Side-chain replacements in a minibinder for a CENP-V/GFA domain-containing protein

The target was a bacterial CENP-V/GFA domain-containing protein.

Target sequence: MRTGKIIDIHCRCGYKLFRYFKAGKGRLLKCLISRLTDDFVGLTGAETFSRPMCPQCGKELGIIMMIHGEPALKLNQGTIESIRL

Starting minibinder: LSADARRVYYLEARAMVPMERSDSRAARAEARRLQDEADSIFRGLSPRELEDLYAFEDDHNMEAEEVVRAFQ

Here is the predicted structure of the unmutated complex.
Amino acid sequence: MRTGKIIDIHCRCGYKLFRYFKAGKGRLLKCLISRLTDDFVGLTGAETFSRPMCPQCGKELGIIMMIHGEPALKLNQGTIESIRL
Amino acid sequence: LSADARRVYYLEARAMVPMERSDSRAARAEARRLQDEADSIFRGLSPRELEDLYAFEDDHNMEAEEVVRAFQ
Repeated sequence: MRTGKIIDIHCRCGYKLFRYFKAGKGRLLKCLISRLTDDFVGLTGAETFSRPMCPQCGKELGIIMMIHGEPALKLNQGTIESIRL
Repeated sequence: LSADARRVYYLEARAMVPMERSDSRAARAEARRLQDEADSIFRGLSPRELEDLYAFEDDHNMEAEEVVRAFQ
């Protein structure tokens, strides 16, 4: 049972934040920046420990952390809403 | 997971705890220290260990506080 699918991640305010390749069945708690297929926020190139915000409502989306030597967004579950495709 | 791969997973989760609590210079320093330790161990993982760790992370995710409690 290999799963990999593209999902849309939205701010609860409705703004489409990014599209992500989700490789497994686990909860979406962290997004590796390398797996973004579309980036409407500017997450690519964000500094480690920065806190990207929704461009529309300004709420904090999460924290950029390093996972396996590469950047990832640790999601703020209270701000984001995932949309399955 | 091997013991080393489990430690990488733990340290990566552990680094998130200070950053969730504050955006201070001290919190960033602690998170960086933990991330550096995890990276050191990660670089020594075998191809099989790497494969297992990535699969585990893709299929099993825990909030940072869940990981900390599980290691108590």

Nothing here was measured in a laboratory: all structures and outcomes are computed predictions.

The first variant was M16E, in the binder's first helix, where methionine lay against the target's K30, M65 and K74. The prediction was essentially unchanged, and M16 stayed. Glutamate formed a salt bridge with K30 and still touched K74, but left M65, while the binder's E12 and Y54 lost hydrogen bonds to the target's H68 side chain. The new charge pair may have roughly paid for those losses.

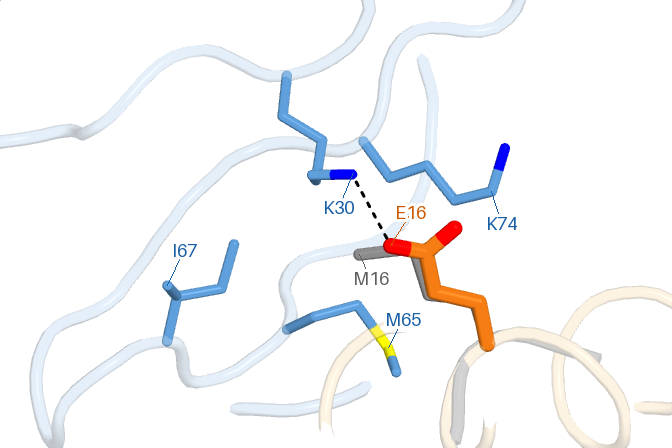
M16E beside target K30, M65, I67 and K74, with the old side chain in gray, the new one in orange and target residues in blue. Dashes in these pictures mark polar contacts in a single prediction; the description keeps to bonds found in a majority of the models.

D58N changed a helix 3 aspartate that touched the target's A23, made backbone hydrogen bonds with K25 and G26, and formed a salt bridge with R35. It brought neither a predicted gain nor a loss, and was set aside. Asparagine kept the A23 and K25 contacts and hydrogen-bonded to R35, suggesting that a neutral polar group could stand in for the charge.

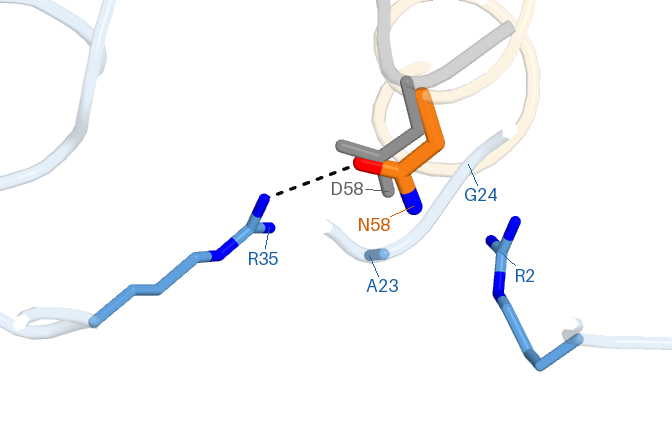
D58N with target R2, A23, G24 and R35.

In helix 2, F42Y added a hydroxyl to a ring resting against the target's H68. The variant came out level with the starting design, so F42 remained. Tyrosine met H68 too, and its hydroxyl found no new target partner.

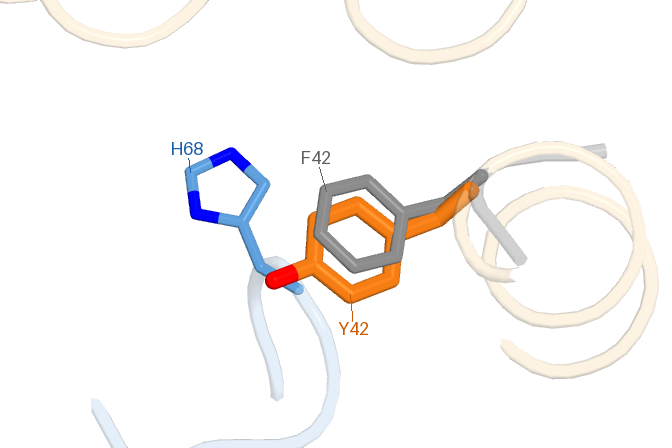
F42Y next to target H68.

R28K exchanged one positive residue for another in helix 2, where arginine leaned on the target's F49. Little changed in the prediction, and arginine was retained. Lysine also reached F49, probably because both side chains offer a flexible hydrocarbon stem to the ring.

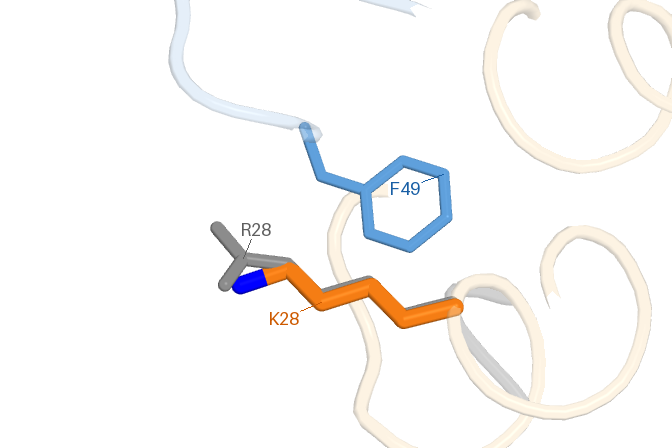
R28K next to target F49.

A55D put an acid on helix 3, in place of an alanine with no consistent target contact. The predicted effect was negligible, and the replacement was not kept. Aspartate did form a salt bridge with the target's R2, but at the edge of an interface such a pair may barely repay the cost of displacing water.

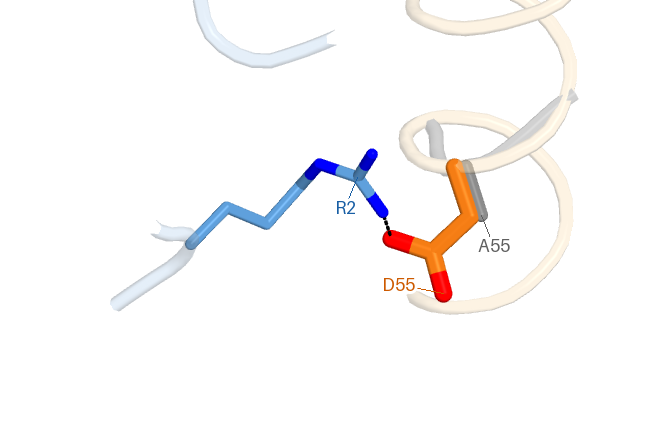
A55D with target R2.

M19G removed a helix 1 side chain that nestled among the target's F49, I63 and M65, at a position whose backbone hydrogen-bonded to R51. The result was a large predicted loss, and M19 stayed. The variant could not be placed reliably on the target. Glycine probably left the hydrophobic patch uncovered, and its flexibility may also have weakened the helix.

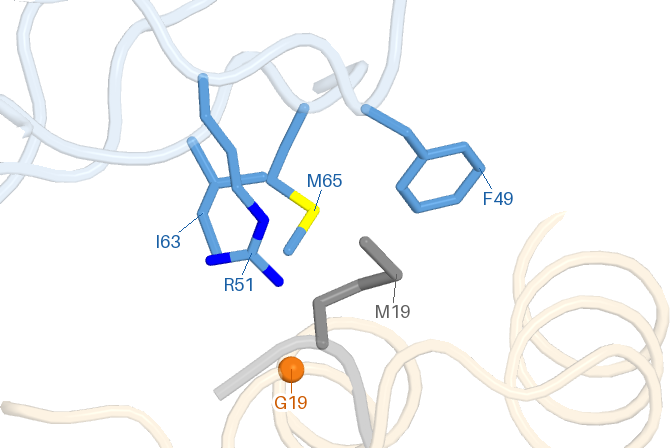
M19G among target F49, R51, I63 and M65.

N61D introduced a negative charge in the loop after helix 3, where asparagine hydrogen-bonded with the target's R27 and touched L29. This gave a large predicted gain and became the best design so far. Aspartate lacked the R27 hydrogen bonds in this model, but kept L29 and formed a salt bridge with the target's K30. Elsewhere, binder M16 reached target I67, and binder L53 reached target H68. Pairing with K30 without adding bulk probably helped the whole binder settle more closely.

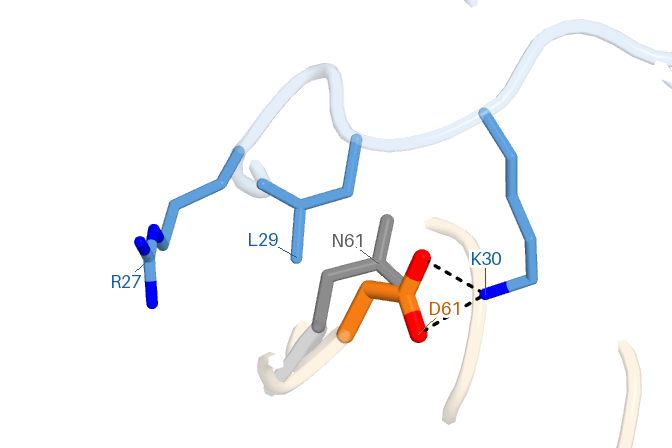
N61D with target R27, L29 and K30.

With D61 carried forward, M16E was tried again, replacing a methionine that now touched the target's K30, M65, I67 and K74. A large predicted loss followed, and methionine was retained. Glutamate formed salt bridges with both lysines but gave up M65 and I67, and target H68 lost its contact with binder L53 and its hydrogen bond with binder Y54. The same replacement had been neutral in the starting design. Perhaps, once D61 paired with K30, another acid added too little to offset the missing hydrophobic contact.

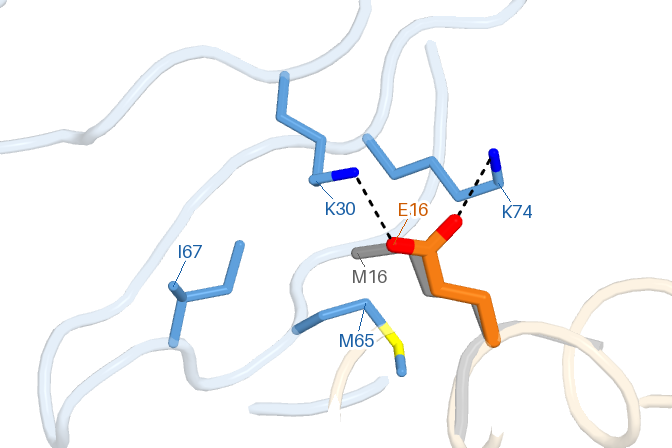
M16E in the D61 design, with target K30, M65, I67 and K74.

R28F placed an aromatic ring where the helix 2 arginine met the target's F49. It produced a predicted loss and was dropped. Phenylalanine still touched F49, but the binder's nearby S22 and D23 lost a hydrogen bond and close packing, respectively, with target R51, and binder M16 left target I67. Since lysine had been tolerated, the rigid ring may have nudged its neighbors out of position.

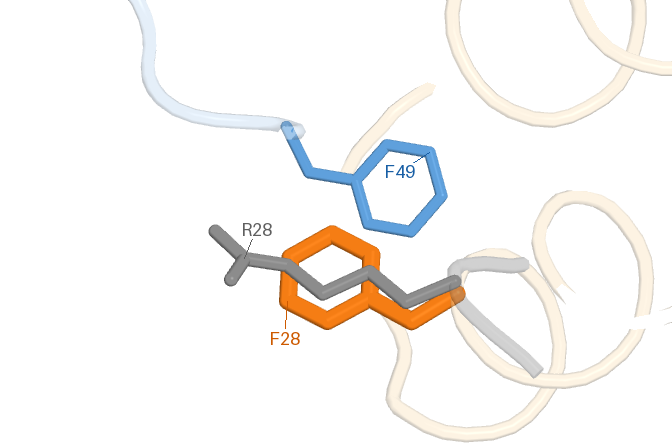
R28F beside target F49.

E63F replaced a loop glutamate that, in the best design so far, formed a salt bridge with the target's R27 and touched L29. There was no clear predicted change, so E63 stayed. The ring lay against target R27, L29 and Q77, while binder M16 lost contact with target M65 and I67. The added surface may simply have balanced what was given up.

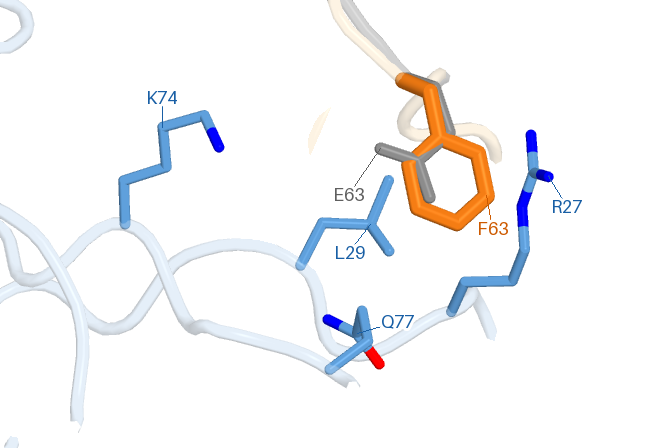
E63F with target R27, L29, K74 and Q77.

D61R reversed the charge of the loop residue that touched the target's L29 and paired with K30. The predicted loss was large, and D61 was kept. Arginine left both partners and lay against target R27, which gained a backbone hydrogen bond with binder H60 but lost its salt bridge with binder E66. A long, positive side chain was probably a poor match for the site beside K30.

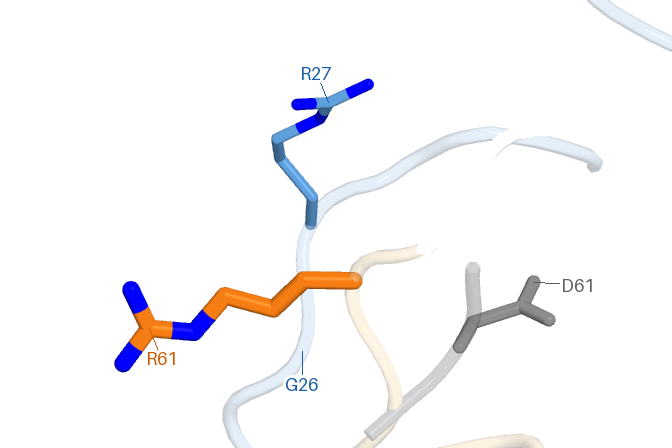
D61R near target G26 and R27, with the old binder superimposed on the new pose.

F42L swapped the helix 2 ring against the target's H68 for a smaller, branched side chain. The variant showed a predicted loss and went no further. Leucine still touched H68, but binder Y54 shifted its hydrogen bond from that histidine's side chain to its backbone, and binder D59 lost its bond to the backbone of target K25. Given that tyrosine was tolerated, an aromatic ring seemed to support the arrangement around H68 better.

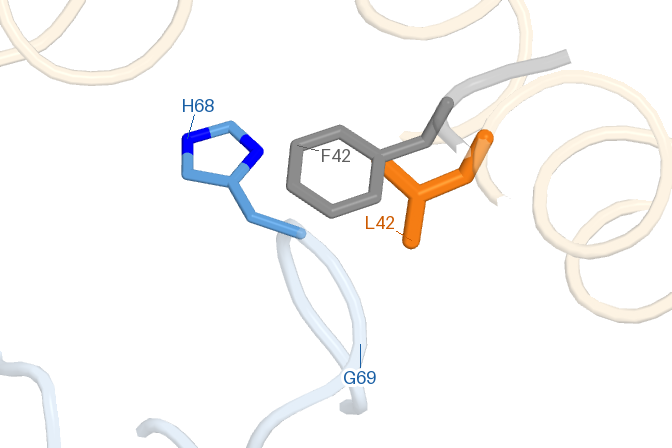
F42L with target H68 and G69.

On helix 3, Y54H altered a tyrosine that both pressed against and hydrogen-bonded to the target's H68. It caused a large predicted loss, leaving Y54 in place. Histidine kept both kinds of interaction, and binder E57 gained close contact with H68, so the contacts did not explain the result. The tyrosine's greater size and reach may have mattered.

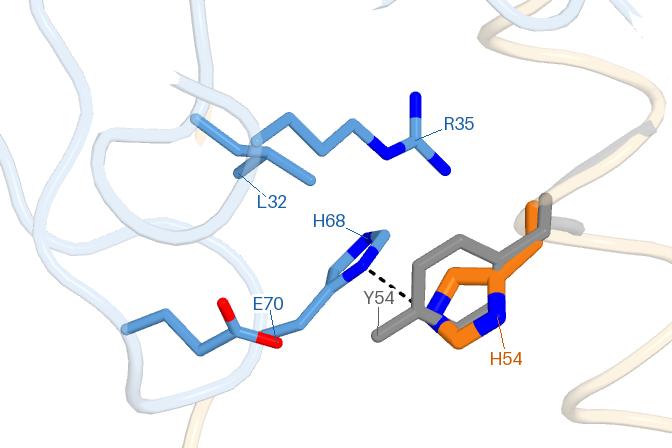
Y54H among target L32, R35, H68 and E70.

R25A trimmed a helix 2 arginine that had no lasting contact with the target. The prediction hardly moved, and the replacement was left out. Alanine likewise stayed clear of the target, which probably accounted for the tolerance, although binder D58 picked up a backbone hydrogen bond to target K22.

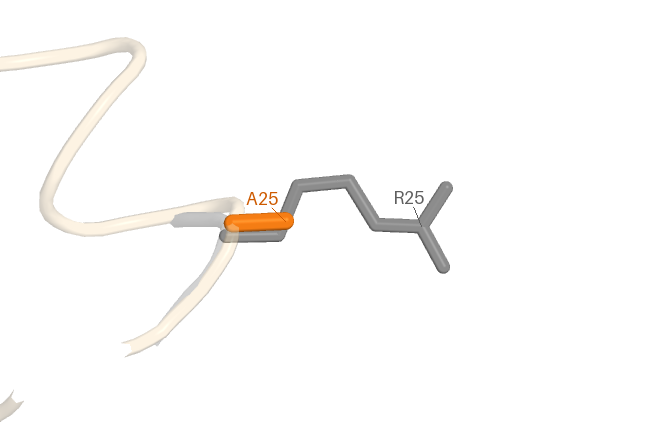
R25A, with no target residue near enough to show.

D39Y put a large ring on helix 2, where aspartate only grazed the target's H68 and G69. A predicted gain made this the best design so far, now carrying N61D/D39Y. Tyrosine settled against both residues, apparently covering surface that the short aspartate could scarcely reach.

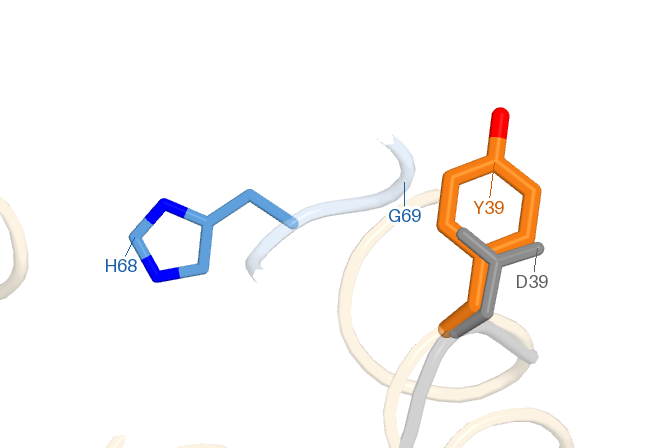
D39Y beside target H68 and G69.

F42Y was then repeated one helical turn from the new Y39, with phenylalanine still resting on the target's H68. No predicted gain or loss emerged, and F42 stayed. Tyrosine preserved the contact, again suggesting that the ring mattered and the hydroxyl did not.

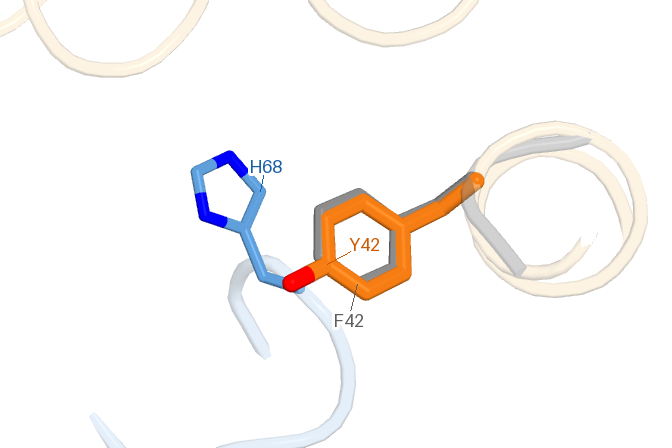
F42Y in the N61D/D39Y design, next to target H68.

R28K was also revisited, at the helix 2 arginine lying along the target's F49. Its prediction was on a par with the best design so far, which kept R28. Lysine maintained the contact, consistent with either flexible, positive side chain serving here.

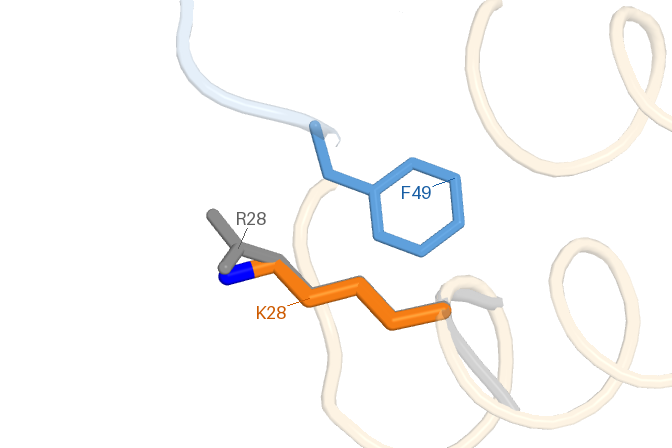
R28K in the N61D/D39Y design, next to target F49.

The best design overall was N61D/D39Y, with a large predicted gain over the start and a confidently modelled interface.

Its sequence: LSADARRVYYLEARAMVPMERSDSRAARAEARRLQDEAYSIFRGLSPRELEDLYAFEDDHDMEAEEVVRAFQ

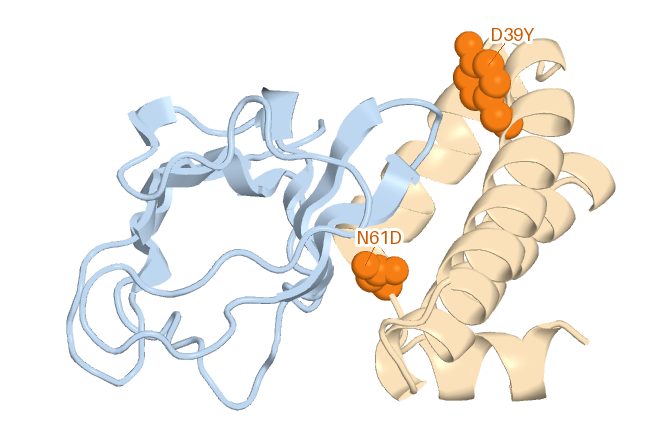
The whole final complex, with the target in pale blue, the binder in pale orange and the side chains from N61D/D39Y as orange spheres.

For this target, the predictions favored a short acid at binder position 61, paired with target K30, and a long hydrophobic side chain such as methionine at positions 16 and 19, together covering target F49, I63, M65 and I67. Around target H68 they favored aromatic rings: tyrosine at binder positions 39 and 54, and phenylalanine or tyrosine at 42. Either arginine or lysine suited position 28, against target F49.

They argued against glycine at binder position 19, arginine at 61, histidine at 54, leucine at 42, phenylalanine at 28 and, once D61 was present, glutamate at 16. Extra salt bridges alone were no guarantee of a predicted gain, especially when they came at the expense of hydrophobic contact.